Interviewer: The target is a DUF4939 domain-containing protein from Austropuccinia psidii MF-1, with this sequence: MKAPECFDGTEPFKFGSFIQSCKLILHNDLENFSQERKKVFYSTSFLIGRAAKWMEPYLSNLINQDPSYLLNYWQLFESQLFTLFGHPNEVRKAEAELDA

The starting design is a 91-residue minibinder: SKRKRVLKKFLEFIQKIIKELQKRLKKAKKGSERQKKLQAILDMIADMFKEVAKDEAKDDDPDGVDLRVEAKQEKDGGYTIKIKLSDKPKQ

Predicted complex (target, then binder):
């Protein structure tokens, strides 16, 4: 199975393929809470550049004994990464659909 | 390989977190809730890296990496974690 390409957040058009590659490898998106955390951590290990820098504070929250929800929920991780590094038009369209 | 370079940087960052957690664990009172929570966090980090290691072991790419994780809760309440990154043996 092909590993994801590393994602640096500078090429928003690559976000979709990065996320789909992660999902294919993980192939069981809705399992228990511990699986969600492993999925987020695994995907984080492929981040570089701007995307890695964005994730660092959330990883550092492990020190505080109350890890952030972002590390524990795949959908929150995907949503935040999309908001910050996804294509601007697609972010605006997705936000409008949530408000409707 | 690019994966090795990326994973090495990720590991370096997480090792700083591990060292700080171990430092706080050393200061925690024996039998305290803080000690248990710190041990659980370190155990969680080890388990997450073990999952990354399993996936890397399944990768047939000759330029892939080998990730070895050893984790042990010590009798004195401490926690030892060793994470080593190396190239896969060539076939």

Where do the two meet?

Designer: On a mostly helical face of the target. The binder's first helix runs from target residues S45 and F46, across F41 and L59, to I63. Its second helix also covers F41, along with the target's R37, K38, Y42, L62 and Q65. Every structure and binding outcome here comes from computation, and none from experiment.

Interviewer: Call the best design so far the template, and compare each trial with it. Does swapping L to V at binder position 7 make it stick better?

Designer: No, predicted binding is worse. This first-helix leucine only grazes target S45, while valine rests against F46. Nearby, binder R3 loses its packing and hydrogen bonds with S45, so the cost may be indirect.

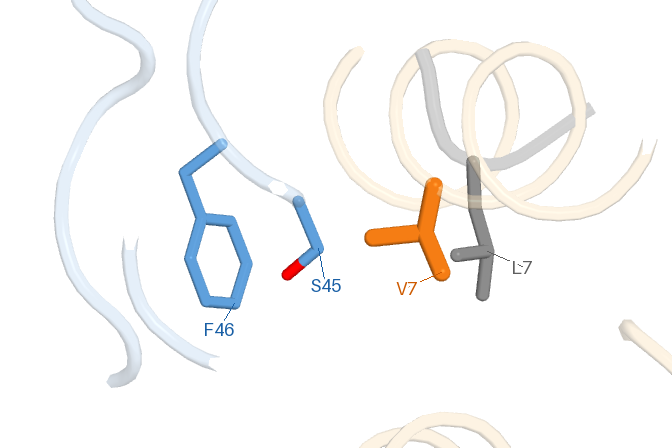
L to V at position 7, with the old side chain in gray, the new one in orange, and target S45 and F46 in blue. Throughout, dashed lines are the polar contacts of just the one model drawn; the text follows the consensus of the predictions, so the two can differ.

Interviewer: After V to M at position 6, does binding go down?

Designer: Yes, it is predicted to fall sharply. Valine sits against target C6, F46 and I48, and with methionine the binder cannot be placed reliably. The longer side chain may not fit there.

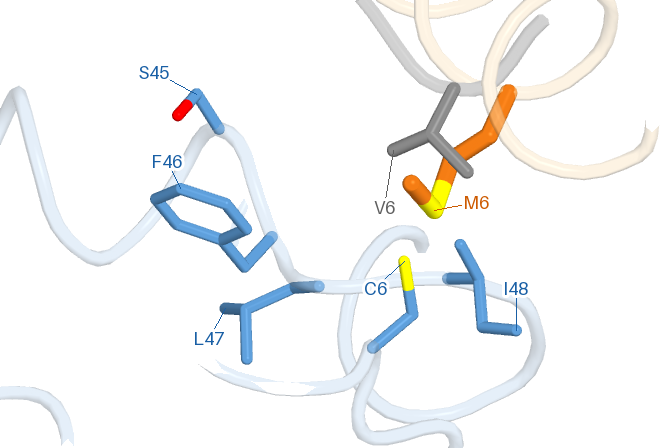
V to M at position 6, near target C6, F46 and I48.

Interviewer: With F to R at position 10, would the binder lose grip?

Designer: Yes, its modelled grip loosens greatly, and no convincing complex emerges. The phenylalanine lies on target F41, T44 and S45, central to the site. Arginine would probably bury a charge where an aromatic ring fits well.

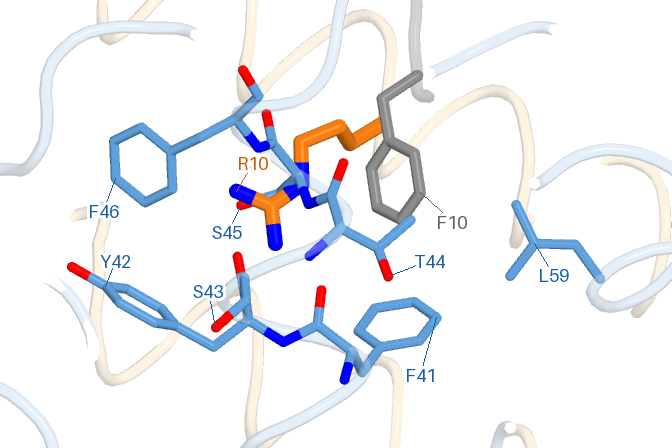
F to R at position 10, overlaid on the template's pose, with target F41, T44, S45 and L59.

Interviewer: Would M to R at position 44 hurt its hold?

Designer: Yes, predicted binding is far weaker, with no dependable bound arrangement. This second-helix methionine leans on target R37, so repulsion between the two arginines is a plausible cause.

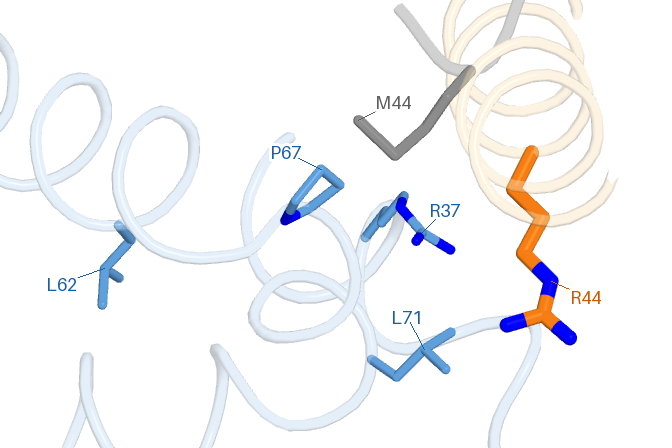
M to R at position 44, near target R37 and L62.

Interviewer: Is L to W at position 21 tolerated without loss of affinity?

Designer: No, much of the predicted affinity is lost. Leucine meets target I63 toward the end of the first helix. With tryptophan the binder's placement becomes uncertain, perhaps because the large ring crowds that spot.

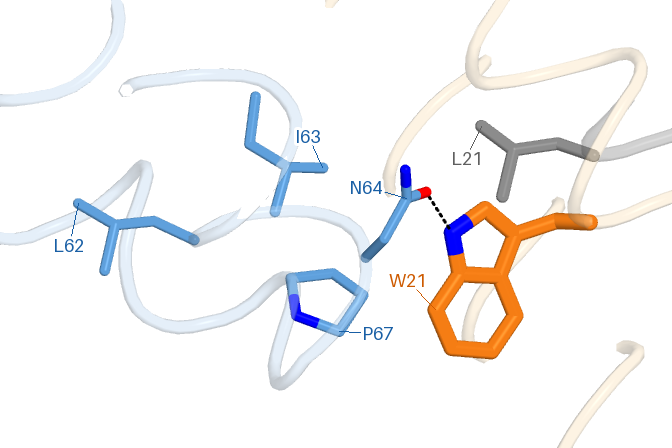
L to W at position 21, beside target L62, I63 and N64.

Interviewer: Is F to L at position 13 a help, a hindrance or neither?

Designer: A hindrance, as modelled. Both side chains reach from the first helix to target E56 and L59, so the contacts alone don't explain it. The broader ring may cover that surface more fully.

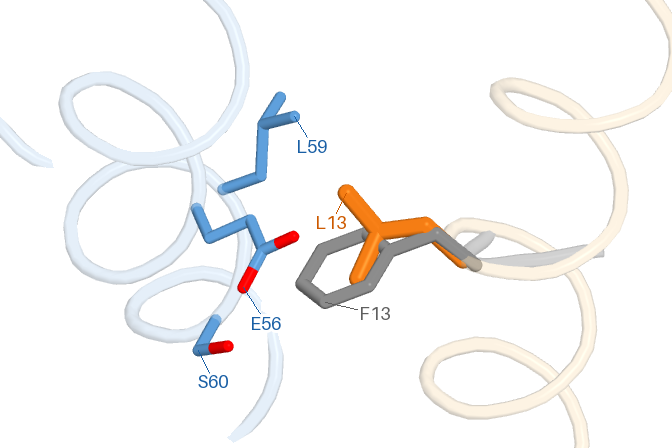
F to L at position 13, with target E56, L59 and S60.

Interviewer: Does V to T at position 6 make the binder stick better?

Designer: No, predicted binding stays roughly where it was. Threonine keeps target C6 and I48 but drops F46, and binder R24 loses its hydrogen bond to the backbone of target I63. Threonine is shaped like valine, so, given the methionine result, size seems to matter more here than strict hydrophobicity. The template keeps valine.

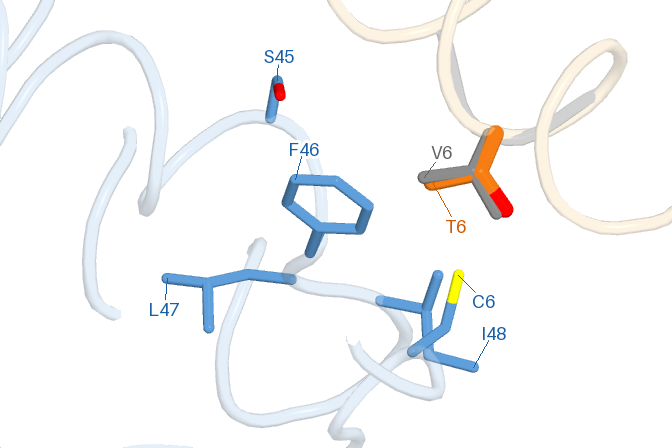
V to T at position 6, near target C6, F46 and I48.

Interviewer: Does binding drop after L to V at position 21?

Designer: No, it is computed to stay level. Valine only brushes target I63, and binder R24 loses its hydrogen bond there. Binder F10 gains target L59, while binder M44 replaces I45 against target L62. Position 21 apparently accepts shrinking more readily than growing, though the template keeps leucine.

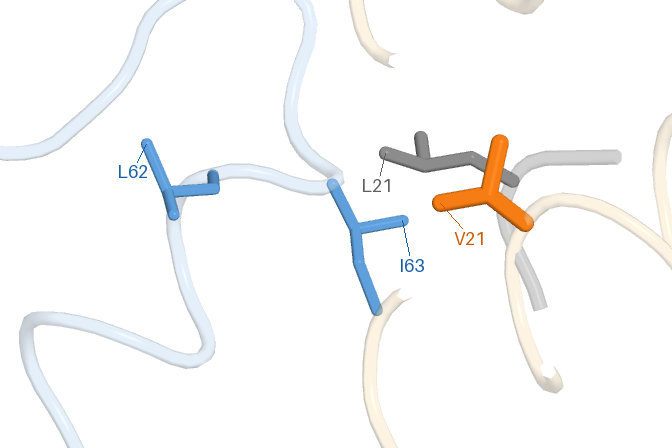
L to V at position 21, beside target L62 and I63.

Interviewer: Would D to Q at position 55 loosen the grip?

Designer: No, the predicted grip tightens. Aspartate, late in the second helix, touches target Y42 and hydrogen-bonds to it. Glutamine gives up that bond but packs against both Y42 and I25, and binder F10 picks up target L59. A longer, neutral side chain may suit this partly nonpolar patch. This variant becomes the template.

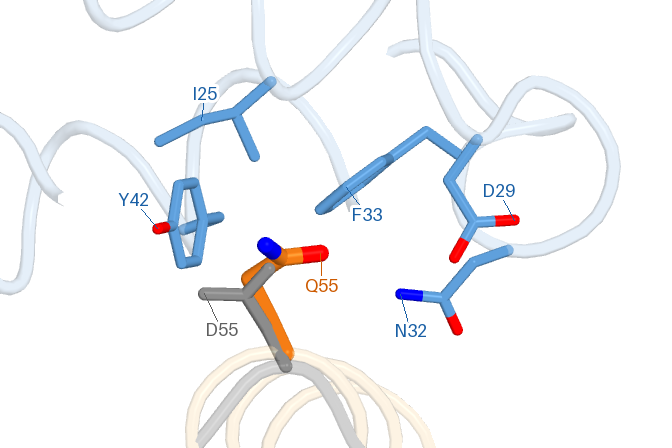
D to Q at position 55, with target I25, F33 and Y42.

Interviewer: Would F to L at position 49 weaken that template's hold?

Designer: No, binding is expected to hold steady. Either residue reaches target F41 from the second helix, although binder F10 loses target L59. A ring seems optional at position 49, but the swap is not carried forward.

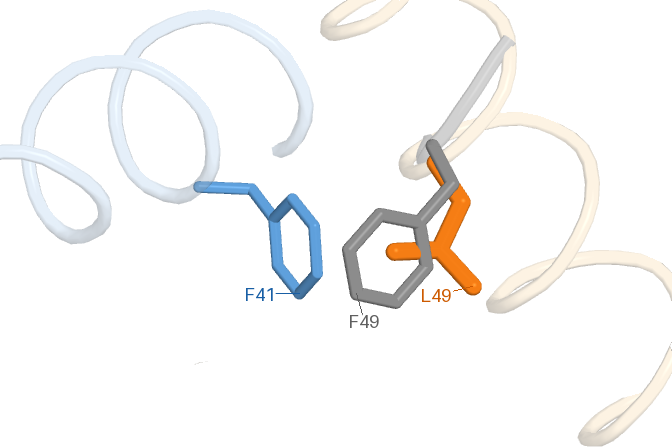
F to L at position 49, next to target F41.

Interviewer: Is M to G at position 44 tolerated?

Designer: Yes, with predicted affinity about unchanged. The packing against target R37 disappears, and glycine makes no lasting contact. That suggests the earlier arginine did harm through what it introduced, since losing methionine costs little. The template stays as it is.

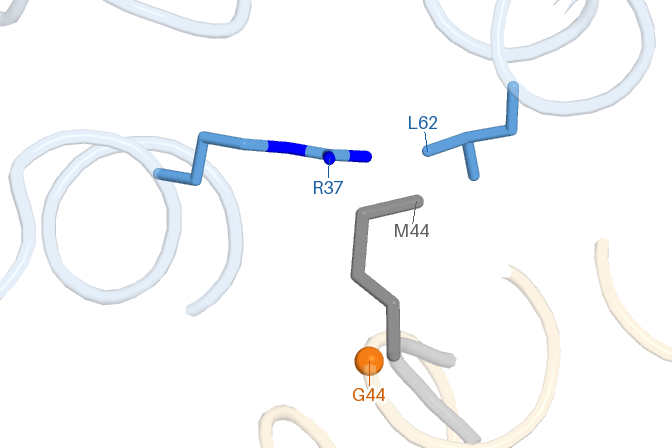
M to G at position 44, near target R37 and L62.

Interviewer: What is your verdict on F to N at position 13: help, hindrance or neither?

Designer: A large hindrance in the prediction. Asparagine hydrogen-bonds to target E56 but gives up the packing on E56 and L59. Together with the milder loss for leucine, this points to a need for broad nonpolar surface.

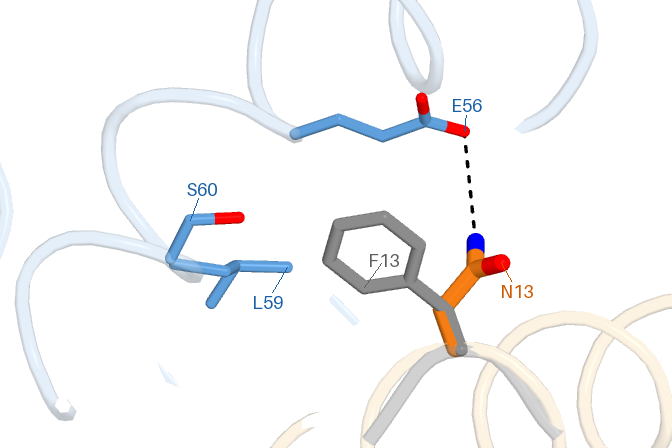
F to N at position 13, with target E56, L59 and S60.

Interviewer: Does Q to M at position 55 improve binding?

Designer: No, computed binding is much worse. Methionine keeps target Y42 but loses I25. Binder R3, V6 and F10 also lose packing against target S45, F46 and L59 respectively, although binder D47 gains a salt bridge to target K38. Length and neutrality seem insufficient, so glutamine's polar amide may matter.

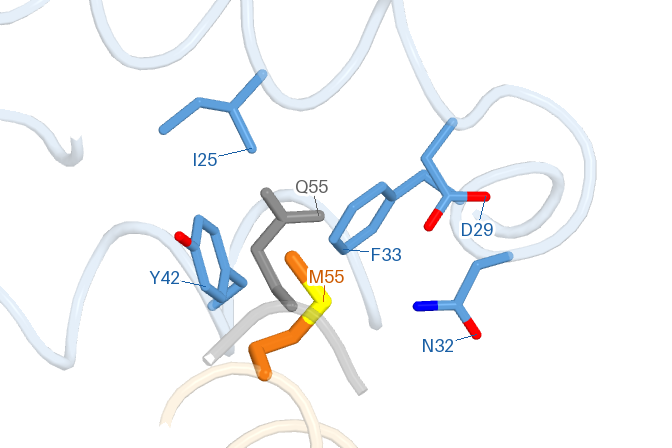
Q to M at position 55, with target I25, F33 and Y42.

Interviewer: After R to L at position 3, does binding go down?

Designer: Yes, the prediction is that it does. Arginine hydrogen-bonds to both the backbone and side chain of target S45, and packs against S45 and F46. Leucine retains only F46, and binder F10 loses target L59. New contacts from binder L7, D47 and D61 to target S45, K38 and K2 respectively appear not to compensate.

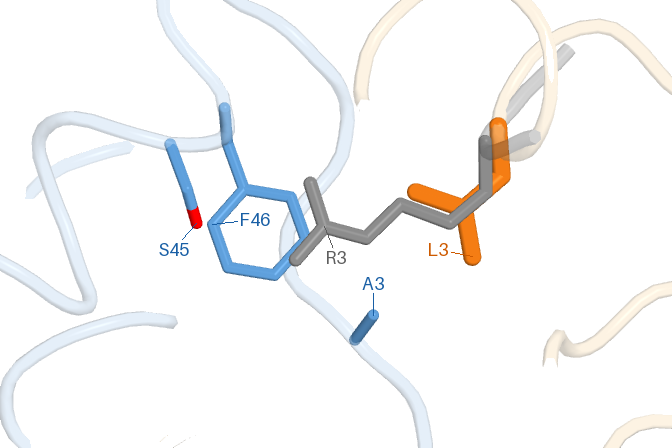
R to L at position 3, near target A3, S45 and F46.

Interviewer: Would E to I at the binder's position 56 hurt its grip?

Designer: Yes, modelled binding weakens greatly, leaving no trustworthy placement. This second-helix glutamate hardly reaches target F46, so its contacts don't account for a loss that large.

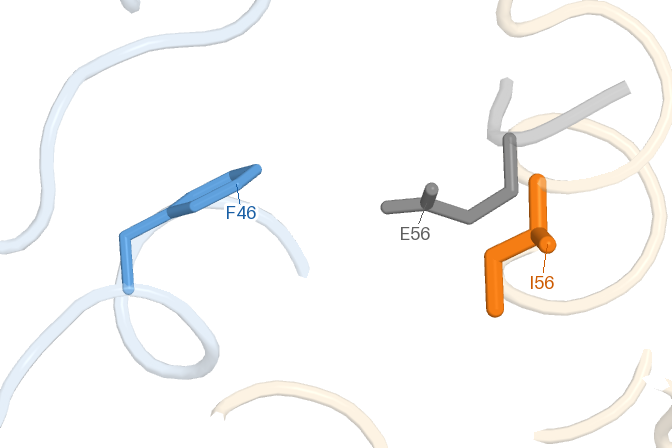
E to I at binder position 56, near target F46.

Interviewer: Can the binder take M to Y at position 48 without losing affinity?

Designer: No, predicted affinity falls. Methionine lies against target R37 and F41. Tyrosine keeps both, adds K38 and hydrogen-bonds to R37, so no lost contact explains the result. Possibly a flexible chain settles here better than a rigid ring.

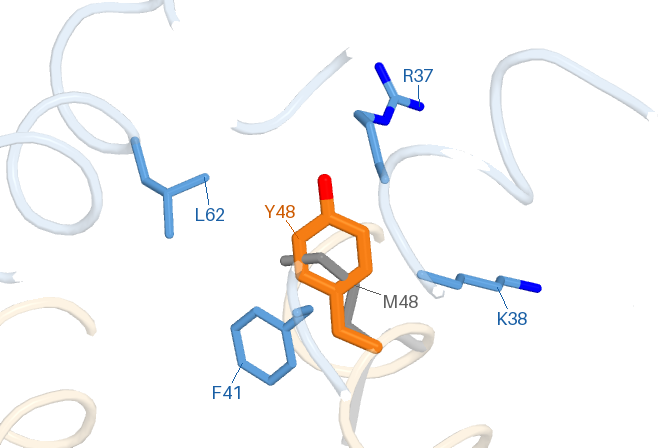
M to Y at position 48, with target R37, K38, F41 and L62.

Interviewer: Does E to A at position 51 help, hinder or do neither?

Designer: It is predicted to help a great deal. In the template, this second-helix glutamate touches target N32 and K38, with a hydrogen bond to the first and a salt bridge to the second. Alanine still touches K38 and bonds to N32 through its own backbone. The small residue may let the helix sit closer, or avoid the cost of stripping water from a charge. This variant becomes the template.

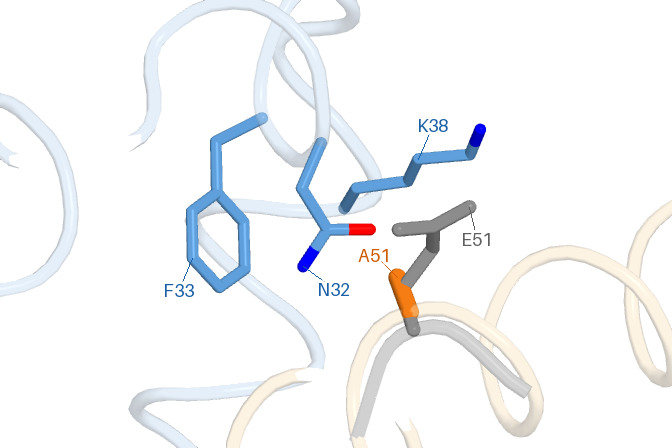
E to A at position 51, with target N32, F33 and K38.

Interviewer: Does I to S at position 45 make the binder stick better?

Designer: No, predicted binding is far worse. Isoleucine rests on target L62, which serine scarcely reaches. Binder R3 also loses its hydrogen bonds and packing with target S45, touching target A3 instead. Binder I17 gains target L62, and binder K37 bonds to the backbone of target Q65. These scattered changes suggest that losing the hydrophobic support shifts how the binder sits.

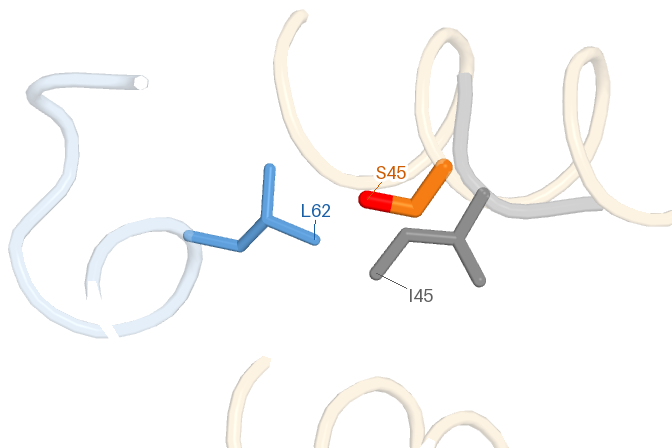
I to S at binder position 45, next to target L62.

Interviewer: Which design ranks best overall?

Designer: The one carrying D to Q at position 55 and E to A at position 51. Its predicted binding is far better than the starting design's, and its interface is modelled with confidence. Its sequence is: SKRKRVLKKFLEFIQKIIKELQKRLKKAKKGSERQKKLQAILDMIADMFKAVAKQEAKDDDPDGVDLRVEAKQEKDGGYTIKIKLSDKPKQ

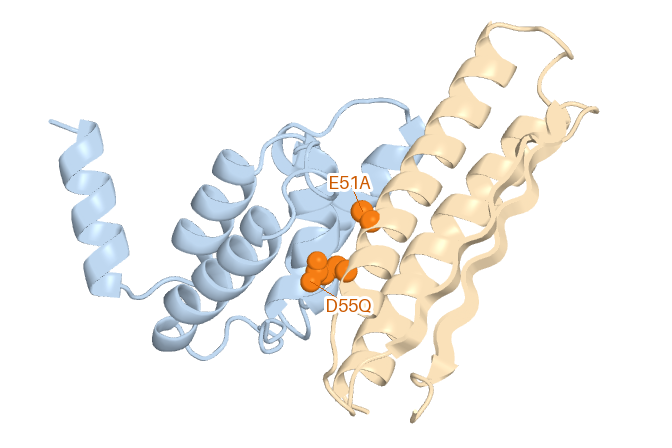
The final complex, with the target in pale blue, the binder in pale orange, and binder A51 and Q55 as orange spheres.

Interviewer: So what does this target want from a binder?

Designer: The predictions favor a hydrophobic center: aromatic rings at binder positions 10 and 13 over target F41 and L59, isoleucine at 45 against target L62, and methionine over tyrosine at 48. At one edge, they favor binder R3 hydrogen-bonding to target S45, with a compact residue at 6 and leucine at 7.

Along the second helix, they favor a small alanine at 51 and a neutral, polar glutamine at 55. In the final model that glutamine touches target I25, F33 and Y42, while binder D47 and K58 form salt bridges with target K38 and D29, though no trial isolates those bridges.

Binder positions 21, 44 and 49 each accept a smaller residue with little predicted change. The predictions argue against extra bulk at 6 or 21, arginine at 10 or 44, small polar residues at 13 or 45, methionine at 55 and isoleucine at 56. They also favor fit over simply adding polar contacts: new hydrogen bonds at 13 and 48 accompany weaker predicted binding, while both retained swaps give up a side-chain hydrogen bond.